# Editing a nanobody against an anti-sigma factor antagonist

The binder covers a surface formed by the target's N-terminal strands, the loop between them and a helix near the C-terminus. The target is an anti-sigma factor antagonist from Streptosporangiaceae, possibly a single domain of it.

Target sequence: MRHQHLPGLSLIALAGEIDRTTSAQLADYVARVRRAGDHVVFDLTELRFLDSSGLRVLLMCAQACAAEGVQVHLAGARAAPARLLTTTGLGGHLPVHAEVEQAITAAVTQGG

Starting nanobody: QVQLVESGGGLVQAGGSLRLSCAASGYIFGYQIIGWFRQAPGKEREGVAAMLSGSGNTLYADSVKGRFTISRDKGKNTVYLQMDSLKPEDTATYYCAALRLPTSPDDLDHWGQGTQVTVSS

Co-folded model of the target and the binder:
């Protein structure tokens, strides 16, 4: 897991597998690196696996962001993670973008 | 390869202005974010202002909104930060950076050497 603090936005890159055995580590990481008042972009480009426990962490982050008037965006999901997002209908609850730059653009034009 | 050189830093009184320049040599268009970051002693580096290369959209830290403006010369490899209404809290080393998206552990971001901005009260 990596992160970059852009102006007004926290970019969090996920890689490998997020499941029941790793979702607590993801939650701890997000809580440590997220800045209050920042939009959040999750870069899923290198994520190979995601299950419902990982989705729950992303949704809880979105709830925290919503309380602060900012949004969570998902970007770059492929293969199994992309299928999970489609199957669960999560794209109807969180903005999902094909590319990371698109997610950042959406965040800054919305938050203006 | 890309090299970034910052200039325009200095000592200024609170309420004053400075304009930072970042001259890039090499191919900078492969980088999706060009921006300014700063670091005060004992603090983490923070993003100040950035521009998305593709769309031209800008991002600003809340602490500088309305006071700082990022811009770029048309067709040029130079990025500017206009800093107005400077405060002592803006005292830091300012770095220009070029960042790739999506991120990869194997990609190196490019950072300038930094230019010092000191705002006296």
């Amino acid at each position: 897991m990596r992160h970059q603090h852009l102006p007004g936005l926290s970019l969090i890159a996920l890689a490998g597998e997020i499941d029941r055995t790793t979702s607590a580590q993801l939650a701890d990481y997000v809580a440590r690196v997220r800045r209050a008042g920042d939009h959040v972009v999750f870069d899923l480009t290198e994520l190979r696996f995601l299950d419902s426990s990982g989705l729950r962490v992303l949704l809880m982050c979105a709830q925290a962001c919503a309380a602060e008037g900012v949004q969570v965006h998902l970007a770059g999901a492929r293969a199994a993670p992309a299928r999970l997002l489609t199957t669960t209908g999560l794209g109807g609850h969180l903005p999902v973008h094909a590319e990371v730059e698109q997610a950042i653009t959406a965040a800054v034009t919305q938050g203006g | 390869q890309v090299q970034l050189v910052e200039s325009g830093g200095g000592l200024v009184q609170a309420g004053g202005s400075l304009r930072l320049s970042c001259a890039a040599s090499g191919y900078i268009f492969g980088y999706q974010i060009i921006g300014w970051f700063r670091q005060a002693p004992g603090k983490e580096r923070e993003g100040v202002a950035a521009m998305l290369s593709g769309s031209g959209n800008t991002l600003y830290a809340d602490s500088v909104k309305g006071r700082f403006t990022i811009s770029r010369d048309k067709g040029k490899n130079t990025v500017y930060l206009q800093m107005d209404s400077l405060k002592p809290e803006d005292t830091a080393t300012y770095y220009c950076a070029a960042l790739r998206l999506p991120t990869s552990p194997d990609d190196l971001d490019h950072w300038g050497q930094g230019t010092q901005v000191t705002v006296s009260s």

Numbering runs sequentially along each chain, without an antibody numbering scheme. All structures and binding outcomes here are computed, and none has been tested experimentally. Each trial is built on, and compared with, the best design so far.

## Trial 1: Leu101Ile

Binder Leu101, in CDR3, rests against the target's Val100, Glu101 and Ile104. What is the predicted verdict on Leu101Ile?

Result: Neutral, with binding about unchanged. The edit is not kept.

Isoleucine still meets target Val100 and Glu101 but loses Ile104. A similarly sized hydrophobic side chain apparently serves about as well.

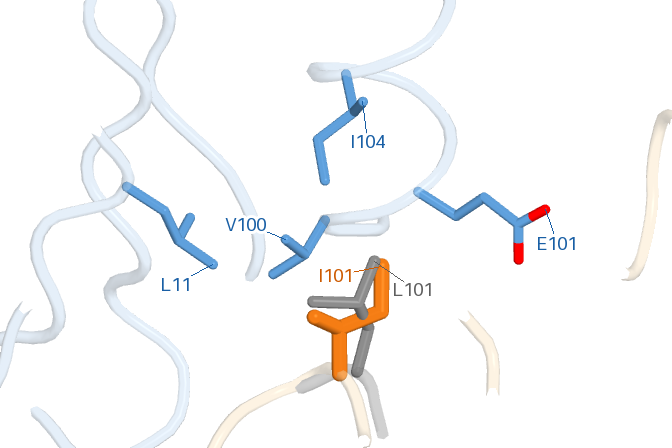
Leu101Ile beside target Leu11, Val100, Glu101 and Ile104, with the old side chain gray, the new one orange and target residues blue. Dashes in these pictures mark polar contacts in a single prediction; the text goes by what most predictions agree on, which may be fewer bonds.

## Trial 2: Asn57Thr

Binder Asn57, in CDR2, lies against target Val108. Is the Asn57Thr variant expected to keep, gain or lose binding?

Result: It is likely to gain binding, and becomes the best design so far.

Threonine only grazes target Thr105 and Val108. Elsewhere, a backbone hydrogen bond to target Arg2 passes from binder Thr103 to Ser104, and some packing is lost. These contacts do not explain the gain.

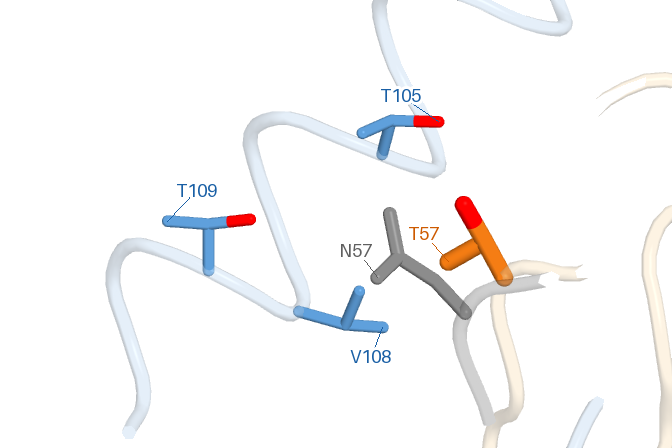
Asn57Thr with target Thr105, Val108 and Thr109.

## Trial 3: Leu59Arg/Asp107Arg

Binder Leu59, in CDR2, sits on target Pro7, Ile104 and Val108, while CDR3's Asp107 brushes target Arg2. What happens when the binder carries Leu59Arg/Asp107Arg?

Result: Predicted binding deteriorates, and both edits are dropped.

Arg59 hydrogen-bonds to the target backbone at Pro7, Ala107 and Val108 but gives up Ile104. Arg107 finds no lasting partner. Putting a charge on a hydrophobic patch may be costly, as may placing one arginine near another.

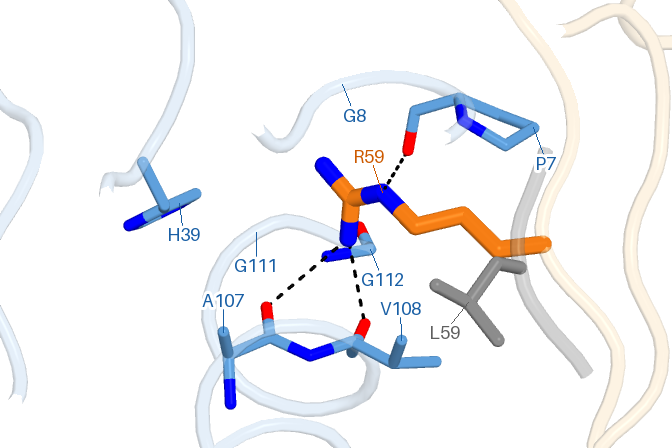
Leu59Arg with target Pro7, Ala107, Val108 and Gly111.

## Trial 4: Ile33Val/Pro102Arg

Binder Ile33, in CDR1, contacts target Leu6, and CDR3's Pro102 contacts target Thr45. Is Ile33Val/Pro102Arg a good idea for binding?

Result: A good idea, as predicted affinity rises. Both edits are carried forward.

Val33 touches target Leu6 only lightly, and Arg102 skims target Gln4 and Leu11. Binder Arg100 gains a backbone hydrogen bond to target Gln4, and binder Leu101 trades target Val100 for Ile104. Removing proline may let CDR3 settle differently, though neither edit is tested alone.

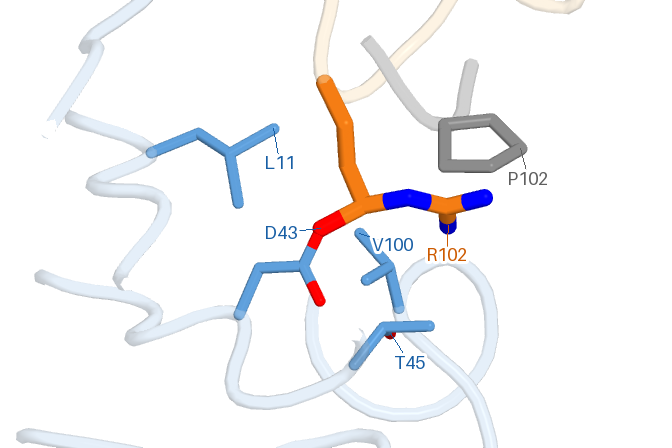
Pro102Arg with target Leu11, Asp43, Thr45 and Val100, the old binder laid onto the new pose.

## Trial 5: Ser104Asp

Binder Ser104, in CDR3, makes glancing contact with target Arg2. What is the verdict on Ser104Asp?

Result: Neutral. Modelled binding is about the same, so serine stays.

Aspartate could pair with the target's arginine, but its contact is just as faint and no salt bridge appears. A nearby opposite charge is evidently not enough.

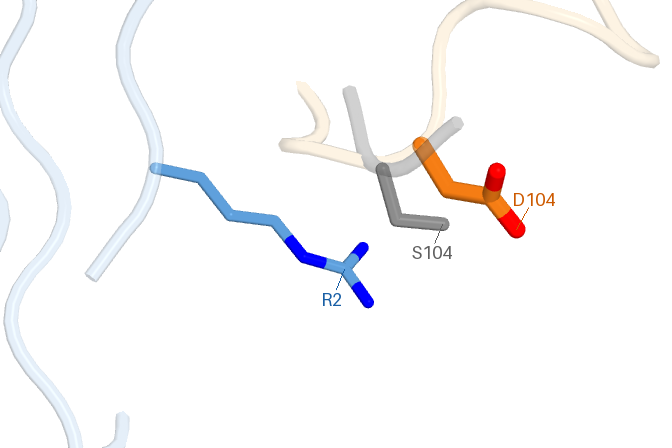
Ser104Asp with target Arg2.

## Trial 6: Thr103Ala

Binder Thr103, in CDR3, now only brushes target Arg2 and Gln4. Should the Thr103Ala variant keep, gain or lose binding?

Result: It is predicted to keep it, and the edit is set aside.

Alanine nestles against target Arg2 and forms a backbone hydrogen bond to it. The threonine hydroxyl seems dispensable here.

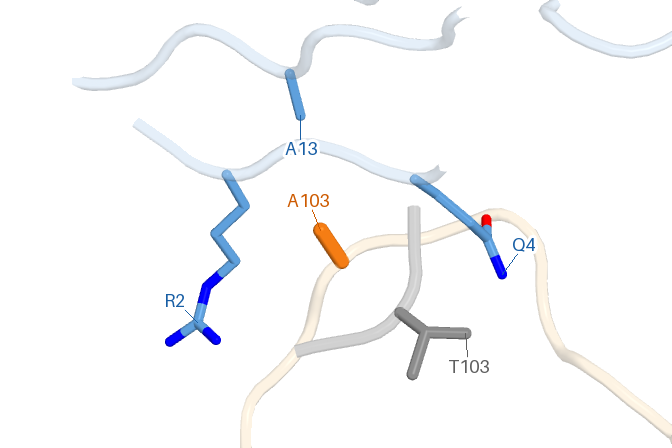
Thr103Ala with target Arg2, Gln4 and Ala13.

## Trial 7: Val33Ile/Thr103Ser

Binder Val33 grazes target Leu6, and binder Thr103 grazes target Arg2 and Gln4. What happens to binding with Val33Ile/Thr103Ser?

Result: It is predicted to stay level. Neither edit is kept.

The restored Ile33 presses on target Leu6 again, while Ser103 stays loosely beside target Arg2. Both positions seem to tolerate small changes, which hints that position 102 mattered more in trial 4.

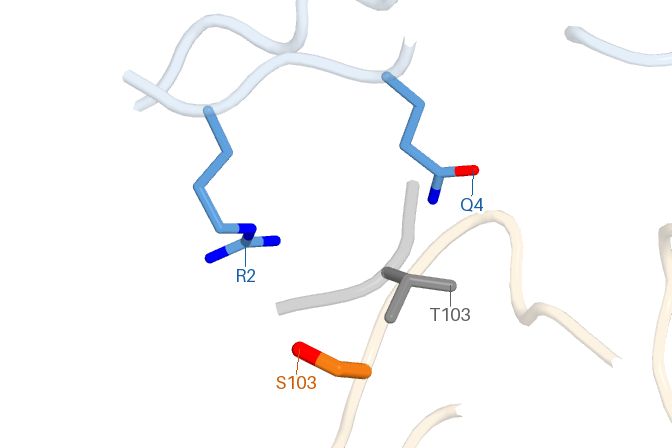
Thr103Ser with target Arg2 and Gln4.

## Trial 8: Leu101Arg

In the best design so far, binder Leu101 fits against target Leu11, Glu101 and Ile104. Is Leu101Arg a good idea or a bad one?

Result: A bad one, as predicted binding drops. Leucine stays.

Arginine holds no stable contact, even with the acidic target Glu101. The binder shifts, and its Arg100 loses the backbone bond to target Gln4. Since isoleucine was tolerated earlier, this site probably needs a hydrophobic side chain.

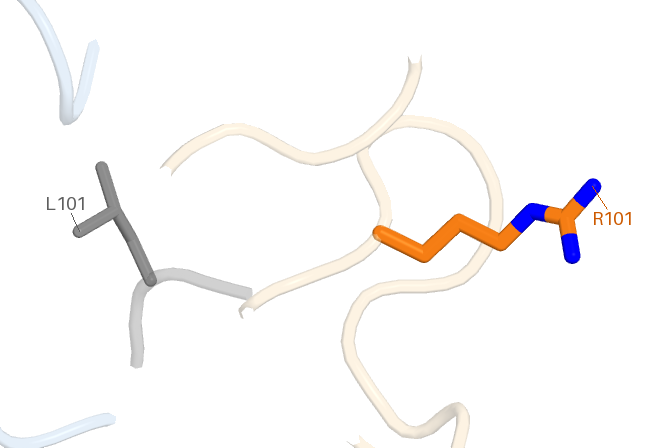
Leu101Arg, with the old binder laid onto the new pose.

## Trial 9: Thr57Glu/Arg100Tyr

Binder Thr57 now sits against target Thr105 and hydrogen-bonds to it. In CDR3, binder Arg100 makes a backbone hydrogen bond to target Gln4. What is the verdict on Thr57Glu/Arg100Tyr?

Result: Strongly unfavourable, with far weaker predicted binding. Both edits are discarded.

Glu57 still touches target Thr105, Tyr100 scarcely reaches target Gln4, and both hydrogen bonds vanish. Glutamate may be too long to replace threonine's short polar link, but the two effects cannot be separated here.

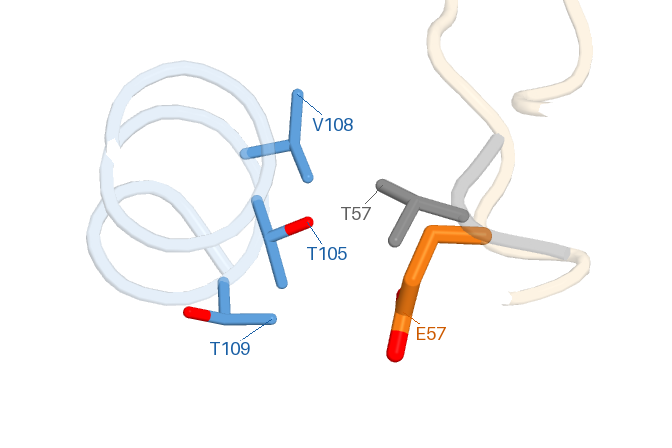
Thr57Glu with target Thr105, Val108 and Thr109.

## Trial 10: Val33Trp

Binder Val33 has only light contact with target Leu6. Is the Val33Trp variant expected to keep, gain or lose binding?

Result: It is likely to lose a great deal, and is not kept.

Tryptophan reaches target Gln4, Leu6, Leu11, Val100 and Ile104. However, binder Leu101 loses target Glu101 and Ile104, and binder Arg100 loses its backbone bond. The large ring appears to crowd CDR3 out of place, so broader contact at one position need not help the whole interface.

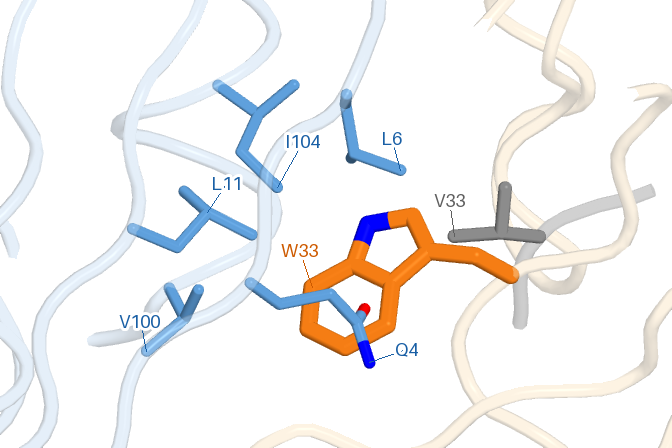
Val33Trp with target Gln4, Leu6, Leu11, Val100 and Ile104.

## Trial 11: Leu59Tyr/Leu101Ser

Binder Leu59 covers target Leu6, Pro7, Ile104 and Val108, while binder Leu101 meets target Leu11, Glu101 and Ile104. What happens to binding with Leu59Tyr/Leu101Ser?

Result: It is predicted to deteriorate sharply. Both leucines stay.

Tyr59 keeps the same partners. Ser101 retains target Leu11 and hydrogen-bonds to target Asp43, but leaves the helix. The pose moves, breaking the hydrogen bonds of binder Thr57 and Arg100. Losing the hydrophobic side chain at 101 is a plausible cause, as in trial 8, though tyrosine's bulk may contribute.

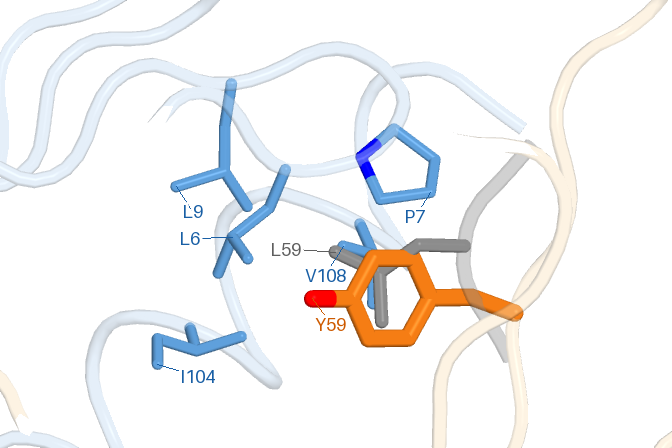
Leu59Tyr with target Leu6, Pro7, Ile104 and Val108.

## Trial 12: Ser55Leu/Leu59Ile

In CDR2, binder Ser55 skims target Thr105, and binder Leu59 spans target Leu6, Pro7, Ile104 and Val108. Is Ser55Leu/Leu59Ile a good idea?

Result: No, predicted binding drops steeply. Neither edit is kept.

Leu55 lies against target Glu101 and Gln102, with a backbone hydrogen bond to the former. Ile59 loses target Leu6 and Ile104, and binder Leu101 comes off the helix. Isoleucine's branching nearer the backbone may shorten its reach, or Leu55 may reposition the loop.

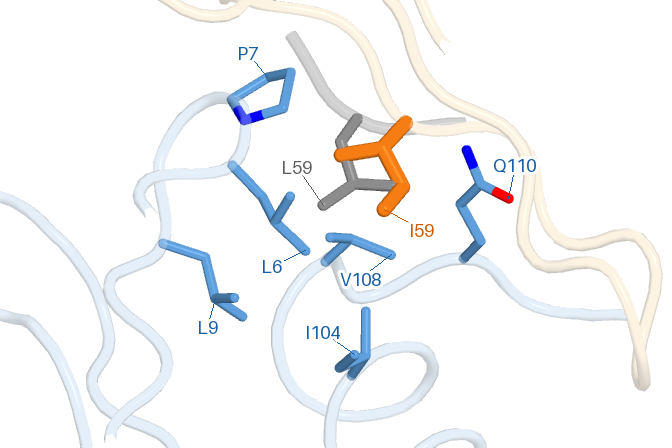
Leu59Ile with target Leu6, Pro7, Ile104 and Val108.

## Trial 13: Leu99Phe/Arg100Glu

In CDR3, binder Leu99 brushes target Gln4, to which binder Arg100 makes its backbone hydrogen bond. What is the verdict on Leu99Phe/Arg100Glu?

Result: Neutral, with computed binding about unchanged. The edits are left behind.

Phe99 settles on target Gln4 and Leu6, while the framework salt bridge from binder Glu44 to target Arg35 disappears. Glu100 preserves the backbone bond despite the reversed charge, suggesting that the main chain matters most at this position.

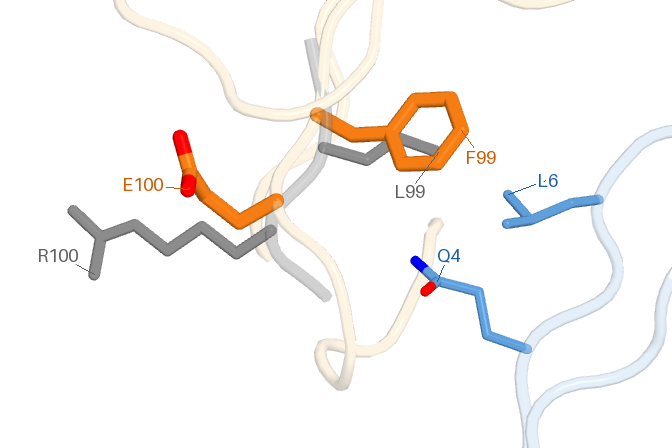
Leu99Phe/Arg100Glu with target Gln4 and Leu6.

## Trial 14: Leu52Phe

Binder Leu52, in CDR2, leans on target Ile104. Should the Leu52Phe variant keep, gain or lose binding?

Result: It is predicted to lose binding, so leucine stays.

Phenylalanine touches target Glu101 as well as Ile104. Yet binder Leu101 loses both of those partners, and binder Thr57 loses its hydrogen bond. As with Trp33, a larger ring seems to displace its neighbours.

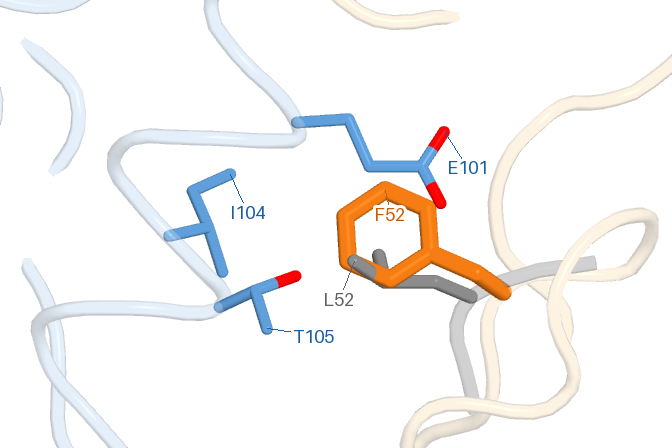
Leu52Phe with target Glu101, Ile104 and Thr105.

## Trial 15: Arg102Gln/Pro105Asp

Binder Arg102 lightly touches target Gln4 and Leu11, and Pro105, also in CDR3, rests on target Arg2. What happens to binding with Arg102Gln/Pro105Asp?

Result: Predicted binding deteriorates, and both edits are dropped.

Neither new residue holds a contact, and binder Leu101 loses target Glu101 and Ile104. Pro105 may help shape the loop, although Gln102 could also be responsible. Again, an added aspartate forms no salt bridge with target Arg2.

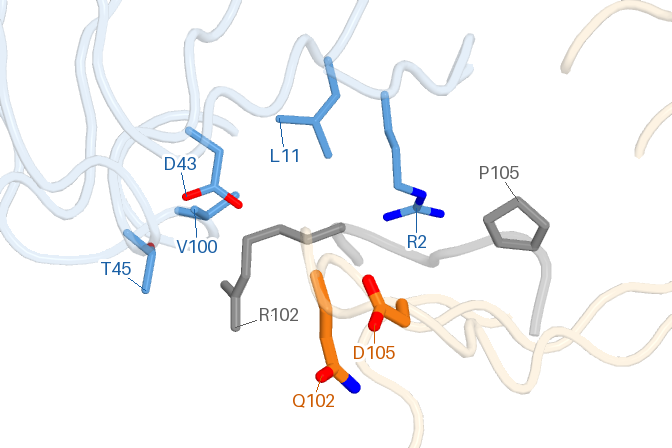
Arg102Gln/Pro105Asp with target Arg2, Leu11, Asp43, Thr45 and Val100.

## Trial 16: Ser55Asn/Arg100Tyr

Binder Ser55 grazes target Thr105, and binder Arg100 bonds through its backbone to target Gln4. Is Ser55Asn/Arg100Tyr a good idea or a bad one?

Result: Neither, as predicted binding holds steady. The edits are not kept.

Asn55 adds a hydrogen bond to target Thr105 without evident benefit, and Tyr100 keeps the backbone bond. Tyrosine can therefore be accommodated, which points toward Glu57 as the likelier problem in trial 9.

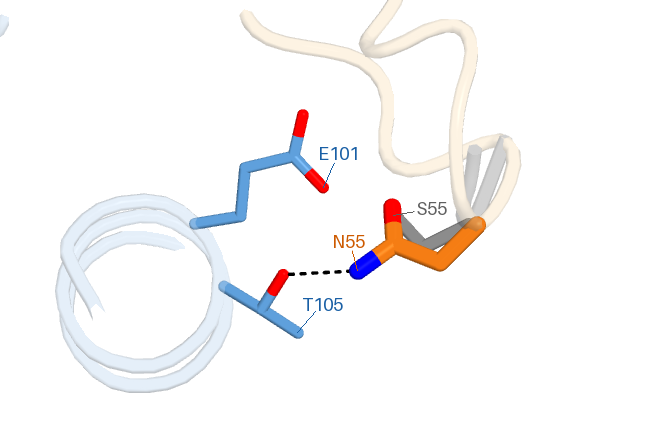
Ser55Asn with target Glu101 and Thr105.

## Trial 17: Gly54Arg/Arg102Leu

Binder Gly54, in CDR2, has no lasting target contact, and binder Arg102 only skims target Gln4 and Leu11. What is the verdict on Gly54Arg/Arg102Leu?

Result: Favourable. Predicted binding improves, and both edits are kept.

Arg54 forms a salt bridge with target Glu99. Leu102 lies against target Arg2, His3, Gln4, Leu11 and Ala13, with backbone hydrogen bonds to Arg2 and Gln4. Leucine probably suits the hydrophobic strand face, while arginine reaches a previously unused charge. Either or both may account for the gain.

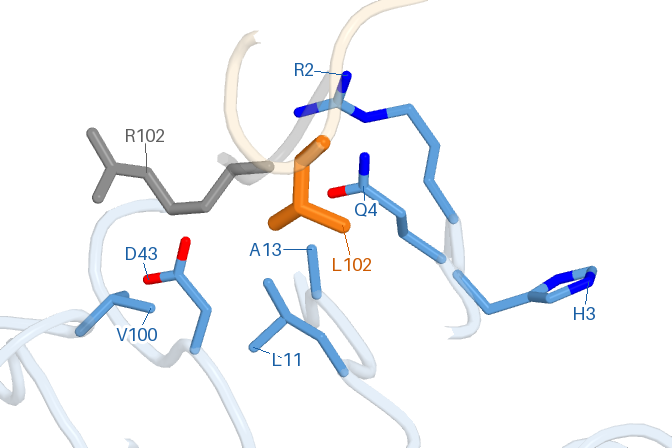
Arg102Leu with target Arg2, His3, Gln4, Leu11 and Ala13.

## The best design overall

The design from trial 17 is the best, carrying Ile33Val/Gly54Arg/Asn57Thr/Pro102Leu relative to the start. Its predicted binding is far better than the starting nanobody's, and its interface is modelled with confidence.

Final sequence: QVQLVESGGGLVQAGGSLRLSCAASGYIFGYQVIGWFRQAPGKEREGVAAMLSRSGTTLYADSVKGRFTISRDKGKNTVYLQMDSLKPEDTATYYCAALRLLTSPDDLDHWGQGTQVTVSS

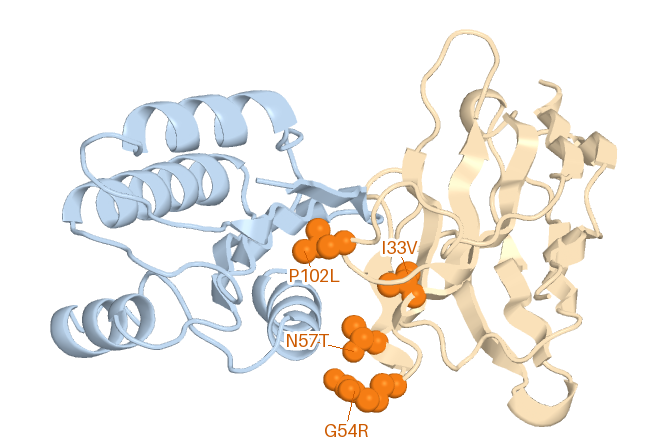
The final complex, with the target pale blue, the binder pale orange and side chains that differ from the start as orange spheres.

## What this target wants from a binder

The predictions favor medium-sized hydrophobic side chains at the centre of the interface. Binder Leu52, Leu59 and Leu101 converge on target Ile104, and Leu59 also covers target Leu6, Pro7 and Val108, with binder Ala50 alongside on Pro7. Isoleucine is tolerated at 101. Every replacement of Leu59 fares worse, though always with a second edit present.

Along the target's first strand, the modelled hydrogen bonds come from the backbone of binder positions 100 and 102. Position 100 accepts varied side chains, while the best design has leucine at 102. Around the edge, the predictions favor a short polar threonine at binder 57, facing target Thr105, and possibly arginine at binder 54, facing target Glu99. Small changes at binder 103 and 104 matter little.

The predictions argue against large aromatic rings at binder 33 and 52, and against charged or small polar residues at 101. Acidic residues added near target Arg2 show no benefit. Above all, they disfavor new contacts that come at the cost of dislodging CDR3.